Side-chain substitutions in a minibinder against a Niveibacterium acetyltransferase

The target was a GNAT superfamily N-acetyltransferase from Niveibacterium, possibly a single domain of it: MIHDTMNWPGQTPPRRDWELRRLSRNDVDAVAEHWRALPAGLRYNRFGHILPDATLDRFADDLDFSSDLFCGTFSPDGLLVGLAQAAPEWDGAWELSFSVLPGVQRKGLAKRLGERLMRMLAAQGVRRVRLCCLASNQPMTSLARALGFELVRDNVFVRGEIELKSPGLRGLLPGQTTRLRGG

The starting design was a minibinder of 63 residues: SKKEGLRFVGQPFLLSSKEDALKAIEEALDNGYSVDLVVYDPGDDIDDPNIDPIHYTIFLFKA

In silico complex, binder last:
């Protein structure tokens, strides 16, 4: 976490830096603000449909931070500009989703969010992660490939699943293909 | 005191066919979820390569 730990002896006011961290229930308002800031096309990409502000506000208020995992990147101004989420499914896999505000197309932001989220999942014993997005969603298909997914076309969607290595006893990097005795 | 809304499962289910959507709804109801279904219907624009085909989004809510 990068916070102001300094004073500023010069005339330049202190600046916050970018912060990437896990989110909690205390971040509900930031999530609602993030979703409202998405233009229609990015709402469509994230939710499969263009949702109005009131619906997004209700969805954010109803999020379950105890069952789902969230991490996000905050700009120096304190705005949540990138959001990554993992939700458990009935078969034990977890599905990842992402949204990033326009104009914050910093290289690697979404990839770092995804890597952090997958490390959090591996640390709690999750073995399988998947994602699904519209085939037309180029930013998401590019991100998925950068995270190591091989995507398969499924009609209007593309889908992928990868297996995370359990960090078990000796903490190995998620997604690494190594010969280990811990299977 | 019950909160006004159910807990929202933050990742919707995205389905490409009516049959799959109906099966997903049945499974979700059997597992104690409430569901909202939203249909993206391209209508007469199905020949436009810039328009996605029909698809179904299922939002899940649970107490």
């Amino acid at each position: 976490m990068i916070h102001d730990t300094m004073n500023w002896p010069g005339q330049t006011p202190p600046r916050r830096d970018w912060e990437l961290r896990r989110l909690s229930r205390n971040d509900v308002d930031a999530v609602a603000e993030h979703w409202r800031a998405l233009p229609a096309g990015l709402r469509y990409n994230r939710f499969g449909h263009i949702l109005p502000d009131a619906t997004l506000d209700r969805f954010a208020d109803d999020l379950d931070f105890s069952s789902d995992l969230f991490c996000g990147t905050f700009s120096p101004d304190g705005l949540l500009v990138g959001l990554a989420q993992a939700a458990p499914e009935w078969d034990g896999a977890w599905e990842l989703s992402f949204s990033v505000l326009p104009g914050v197309q910093r290289k690697g932001l979404a990839k770092r969010l995804g890597e952090r989220l997958m490390r959090m999942l591996a640390a709690q014993g999750v073995r399988r992660v998947r994602l699904c997005c519209l085939a037309s969603n180029q930013p998401m298909t590019s991100l998925a490939r950068a995270l190591g997914f091989e995507l398969v076309r499924d009609n209007v969607f593309v889908r992928g699943e990868i297996e995370l290595k359990s960090p078990g006893l000796r903490g190995l990097l998620p997604g690494q293909t190594t010969r280990l005795r811990g299977g | 005191s019950k909160k006004e809304g159910l807990r929202f499962v933050g990742q919707p289910f995205l389905l490409s066919s009516k049959e799959d959507a109906l099966k997903a709804i049945e499974e979700a109801l059997d597992n104690g979820y409430s569901v909202d279904l939203v249909v993206y219907d391209p209508g007469d624009d199905i020949d436009d390569p810039n328009i996605d085909p029909i698809h179904y989004t299922i939002f899940l809510f649970k107490a």

The site on the target included aromatic residues, among them Tyr44, Phe47, Phe59, Trp90 and Phe157, alongside polar and charged ones such as Arg46, Asp62, Gln85, Glu89, Glu95 and Ser97. The binder met it with three strands, a helix and several loops.

Every structure and change in binding described here was computed, and none was measured. Each candidate was made from the baseline, the best design up to that point, and compared with it.

1. The first candidate, V39L, was expected to be a weaker binder. Val39, in the binder's second strand, had only grazed target His49. Leucine is longer and less suited to strands than valine, so it may have disturbed the fold, but the candidate could not be placed reliably on the target and the cause remained open.

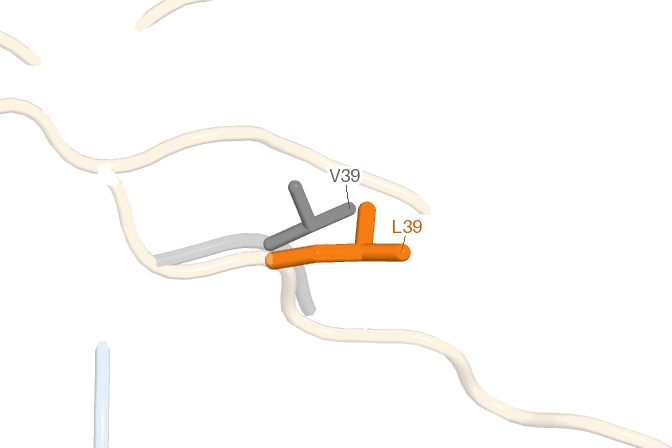
V39L is shown with the old side chain gray and the new one orange; target residues, blue in other close-ups, are too distant to be drawn. Throughout, dashed lines are the polar contacts of just the one model drawn; only those that persist from model to model count as bonds in the text.

2. R7Y+F61V also gave a weaker predicted binder. The binder's loop residue Arg7 had rested against target Asp64, and its third-strand Phe61 against target Phe59. No dependable binding pose emerged. Removing a positive charge beside an acid or shrinking an aromatic contact could each have been responsible.

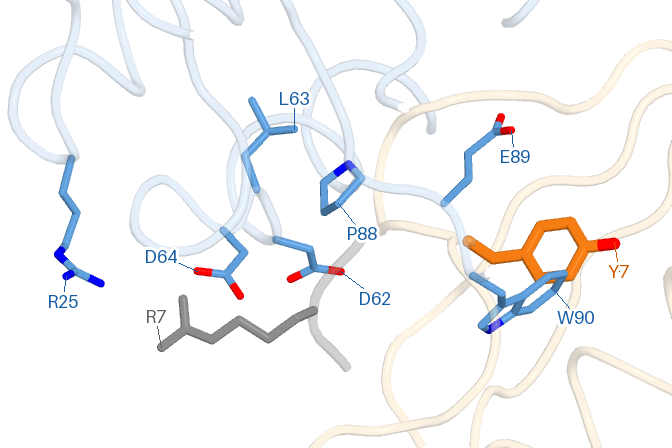
R7Y, with the candidate laid onto the earlier pose, is shown near target Asp62, Leu63 and Asp64.

3. With G10Y+N31Y, binding was expected to weaken. In the binder, the backbone of loop residue Gly10 had hydrogen-bonded to target Arg46, while Asn31 in the helix had touched target Trp90. A bulky ring might not fit where glycine sat, but the new pose was uncertain and neither substitution was tested alone.

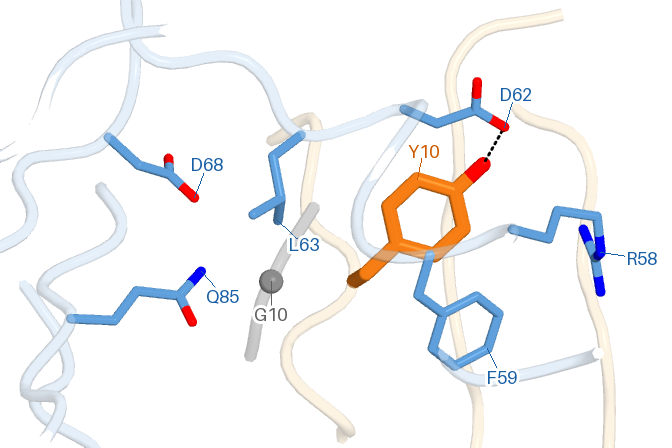
G10Y is shown among target Phe59, Asp62, Leu63 and Gln85.

4. Y40F left predicted binding about the same, and the baseline stayed. Either ring at this position in the binder's second strand lay against target Tyr44, which suggested that the hydroxyl contributed little.

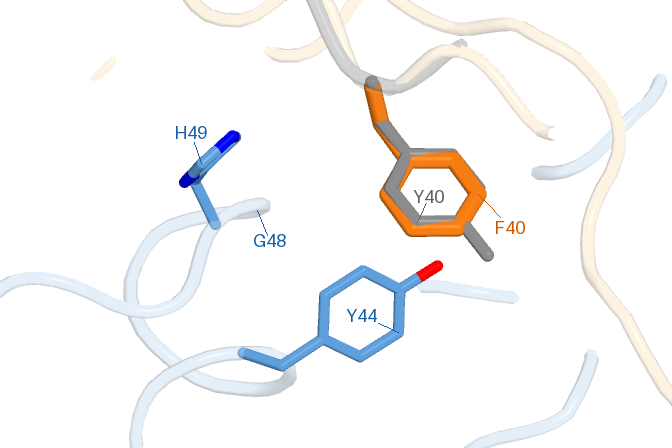
Y40F is shown beside target Tyr44, Gly48 and His49.

5. Y33F+D52T was expected to be a comparable binder and was not kept. Both positions lay in binder loops. Phe33 still met target Trp90. Thr52 kept the contact with target Val156 but lacked the aspartate's hydrogen bonds to target Tyr44 and Ser136. Elsewhere, binder Ser16 and Thr57 gained hydrogen bonds to target Asp154 and Gly48, respectively, while binder Arg7 and Phe8 lost contacts. Gains and losses may have balanced.

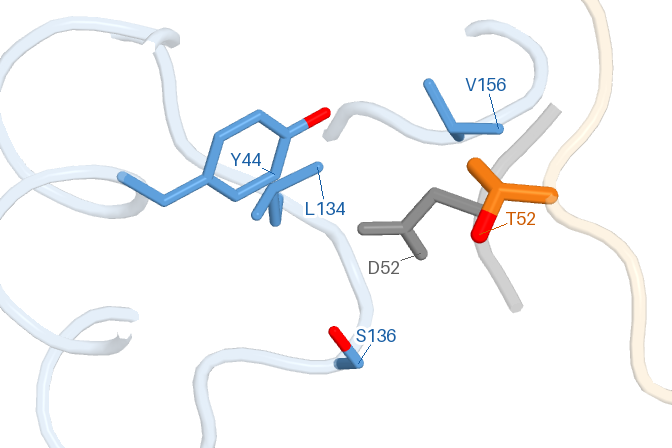
D52T is shown with target Tyr44, Leu134, Ser136 and Val156.

6. For G5Y+G10Q, the prediction was a weaker binder. Binder loop position 5 made no lasting target contact before or after. Gln10 leaned on target Leu63 in place of the glycine's backbone bond to target Arg46, and nearby binder Phe8 lost its hold on target Asp62 and Leu63. A side chain at position 10 may have displaced the loop, although Tyr5 could not be ruled out.

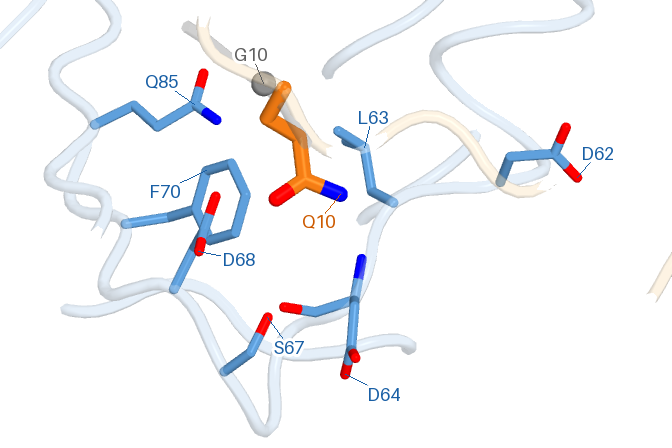
G10Q is shown near target Asp62, Leu63, Asp68 and Gln85.

7. The candidate carrying G10K+Q11R was expected to bind more weakly. Next to Gly10 in the binder's loop, Gln11 had fitted against target Ala87 and Glu95 and hydrogen-bonded to target Ser97. Long, positive side chains might have been unwelcome near target Arg46, but there was no trustworthy pose in which to check this.

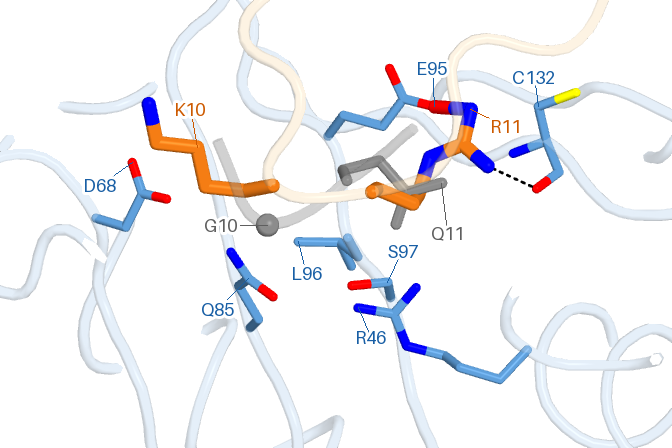
G10K+Q11R is shown with target Arg46, Gln85, Glu95 and Ser97.

8. F13I made little difference to expected binding and was not carried forward. In the binder's first strand, isoleucine rested on target Trp90 as phenylalanine had. That contact apparently did not require an aromatic partner.

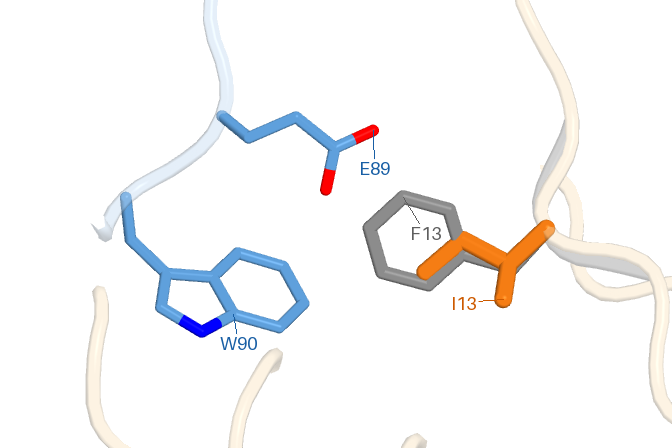
F13I is shown beside target Glu89 and Trp90.

9. V38N came out level with the baseline in predicted binding, so valine stayed. Both side chains reached target His49 from the binder's second strand, suggesting tolerance for a polar residue. Some contacts of binder Arg7, Phe8 and Gln11 disappeared without evident cost.

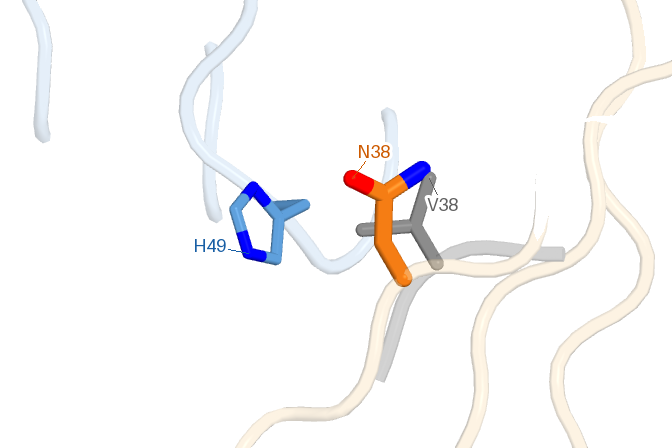
V38N is shown next to target His49.

10. T57Y was expected to be a far weaker binder. Thr57, in the binder's third strand, had just brushed target Phe47 and Gly48, and the tyrosine candidate had no reliable placement. A plausible reading was that the strand ran too close to the target to admit a large ring. A light contact need not mean spare room.

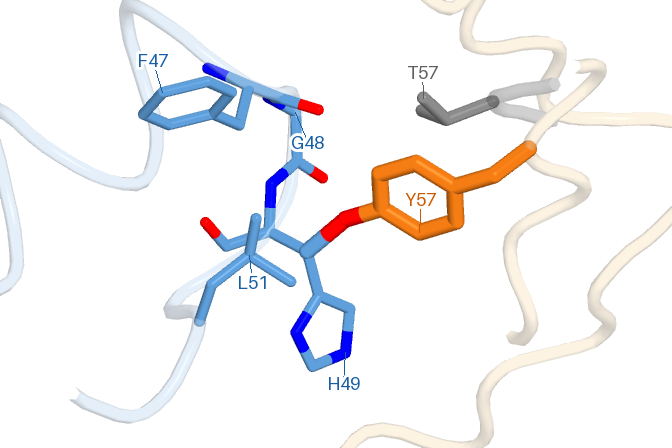
T57Y is shown with target Phe47, Gly48, His49 and Leu51.

11. F13K was expected to be a stronger binder and became the baseline. Binder Lys13 preserved the phenylalanine's contact with target Trp90 and added a salt bridge to target Glu89. Lysine can lay its hydrocarbon stem along a ring while offering its charged tip to an acid. Since isoleucine had kept the packing without any gain, charge was the likely benefit. The nearby binder loop also adjusted: the Gly10 backbone bonded to target Gln85, and Phe8 left target Leu63.

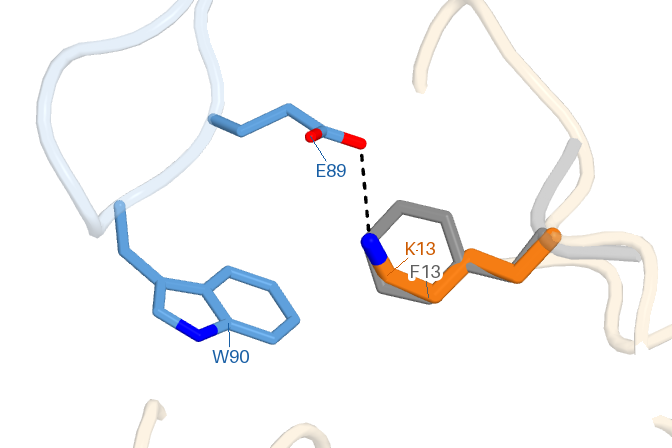
F13K is shown beside target Glu89 and Trp90.

12. K13R+N31R strengthened predicted binding further, and both substitutions entered the baseline. Binder Arg13 retained the salt bridge to target Glu89 and the contact with target Trp90, which Arg31 touched from the helix as asparagine had. Binder Gln11 gained hydrogen bonds to target Arg46 and the backbone of target Gln85, while binder Gly10 lost its bond to Gln85 and binder Asp52 let go of target Tyr44. Arginine's flat, charged end can stack well on tryptophan, but neither substitution could be credited alone.

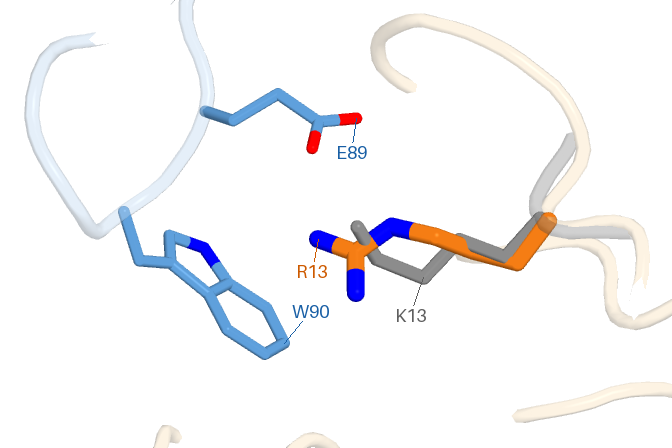
K13R is shown with target Glu89 and Trp90.

13. R13K+V38K was expected to bind about as well as this new baseline and was set aside. Binder Lys13 engaged target Glu89 and Trp90 as arginine had, and Lys38 took over the valine's contact with target His49. Binder Asp52 regained target Tyr44, while binder Thr57 lost target Gly48. Position 38 again seemed undemanding.

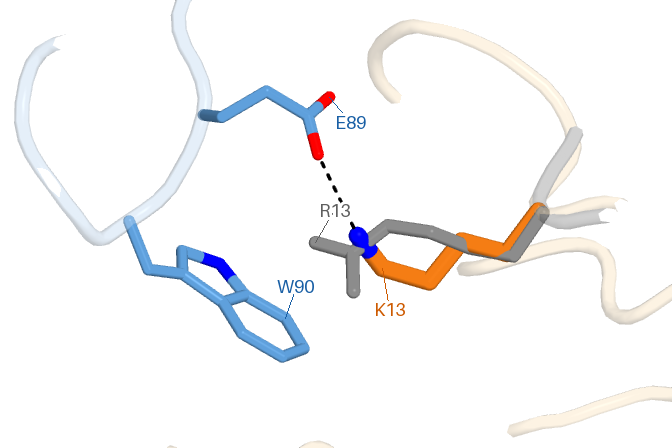
R13K is shown near target Glu89 and Trp90.

14. R13K+L60V likewise brought no clear change in predicted binding, and the baseline stood. The salt bridge to target Glu89 survived, while the shorter Val60 in the binder's third strand scarcely reached target Trp90, which leucine had pressed against. Together with the previous candidate, this suggested that either basic residue served at position 13. It also hinted that Arg31 had contributed to the earlier gain, without proving it.

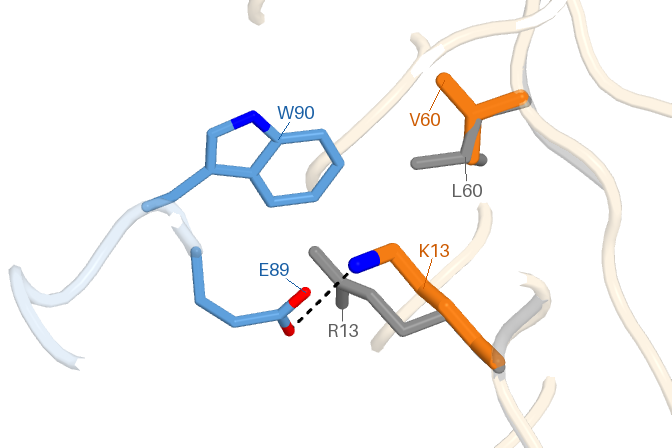
R13K+L60V is shown with target Glu89 and Trp90.

15. Q11R, this time alone, was expected to be a weaker binder. Binder Gln11 had hydrogen-bonded to target Arg46 and Ser97 and to the backbone of target Gln85 and Glu95. Arginine stayed against target Ala87 and Glu95 and formed salt bridges with target Glu89 and Glu95, but gave up those hydrogen bonds. The new charge pairs apparently could not replace a well-fitted amide, which both donates and accepts.

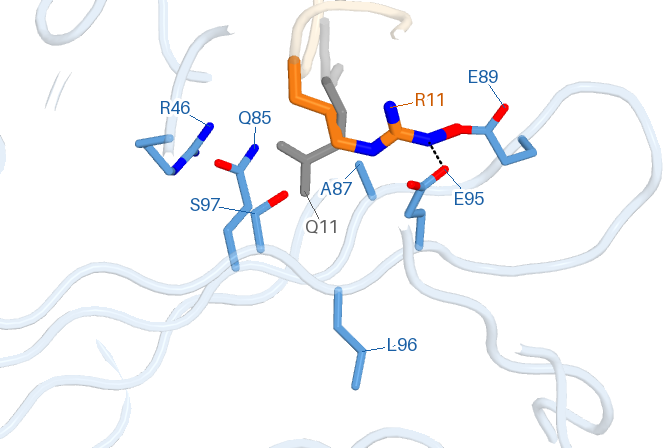
Q11R is shown among target Arg46, Gln85, Glu89, Glu95 and Ser97.

16. Expected binding fell sharply with Q11T+P12I. In the binder's loop, Thr11 still touched target Ala87 and Glu95 but made none of the glutamine's hydrogen bonds, probably being too short. Ile12 met target Phe47 as proline had, though it lacked the ring that restrains the backbone. Binder Thr57 also lost target Gly48. Either substitution, or both, could have caused the fall.

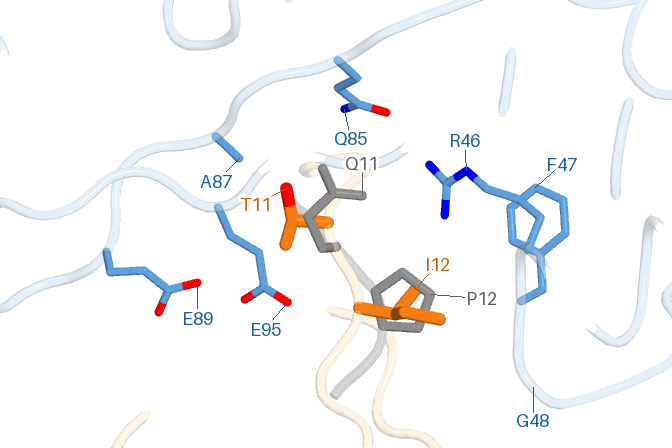
Q11T+P12I is shown with target Arg46, Phe47, Ala87 and Glu95.

17. P12E yielded a far weaker predicted binder. Binder Pro12 had rested on target Phe47, whereas glutamate found no stable partner, and the binder shifted on the target. Its neighbor Gln11 moved from target Gln85 and Ala87 to target Phe47. Proline therefore seemed to supply a nonpolar contact and to hold the glutamine in position.

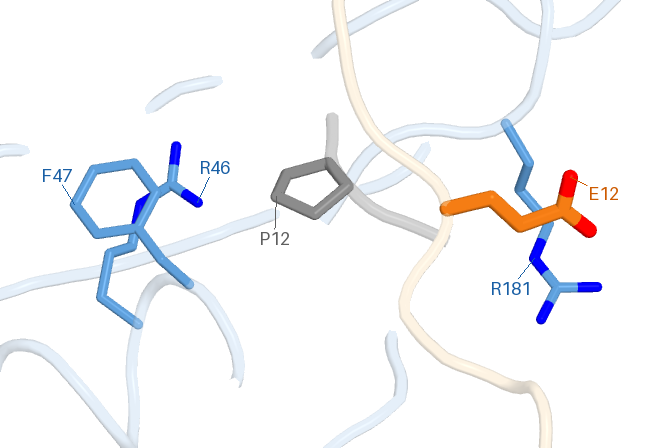
P12E is shown near target Arg46, Phe47 and Arg181.

The best design overall was candidate 12, which differed from the start by F13R+N31R and was expected to be a far stronger binder, with a confidently predicted interface. Its sequence was: SKKEGLRFVGQPRLLSSKEDALKAIEEALDRGYSVDLVVYDPGDDIDDPNIDPIHYTIFLFKA

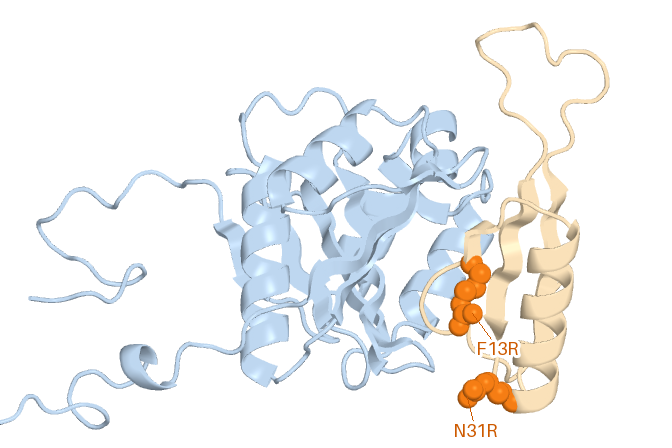
The final complex is shown with the target pale blue, the binder pale orange and the side chains that differ from the start as orange spheres.

So what did this target want from a binder? The predictions favored a long, positive side chain at binder position 13, able to pair with target Glu89 while lying against target Trp90, and the best design also placed Arg31 against that ring. They favored glutamine at position 11 for its hydrogen bonds, and proline at position 12 against target Phe47. Aromatic residues supplied much of the remaining interface: binder Phe8, Phe59 and Phe61 gathered around the target's own Phe59, and binder Tyr40 and His55 met target Tyr44. Of these, only Tyr40 was varied alone, and phenylalanine did equally well. Binder position 38 accepted both polar and nonpolar side chains.

The predictions disfavored a bulky ring at binder position 57, leucine at 39, an acid at 12, and trading the hydrogen bonds of Gln11 for salt bridges. They also pointed toward keeping Gly10, although it was only ever replaced together with another residue.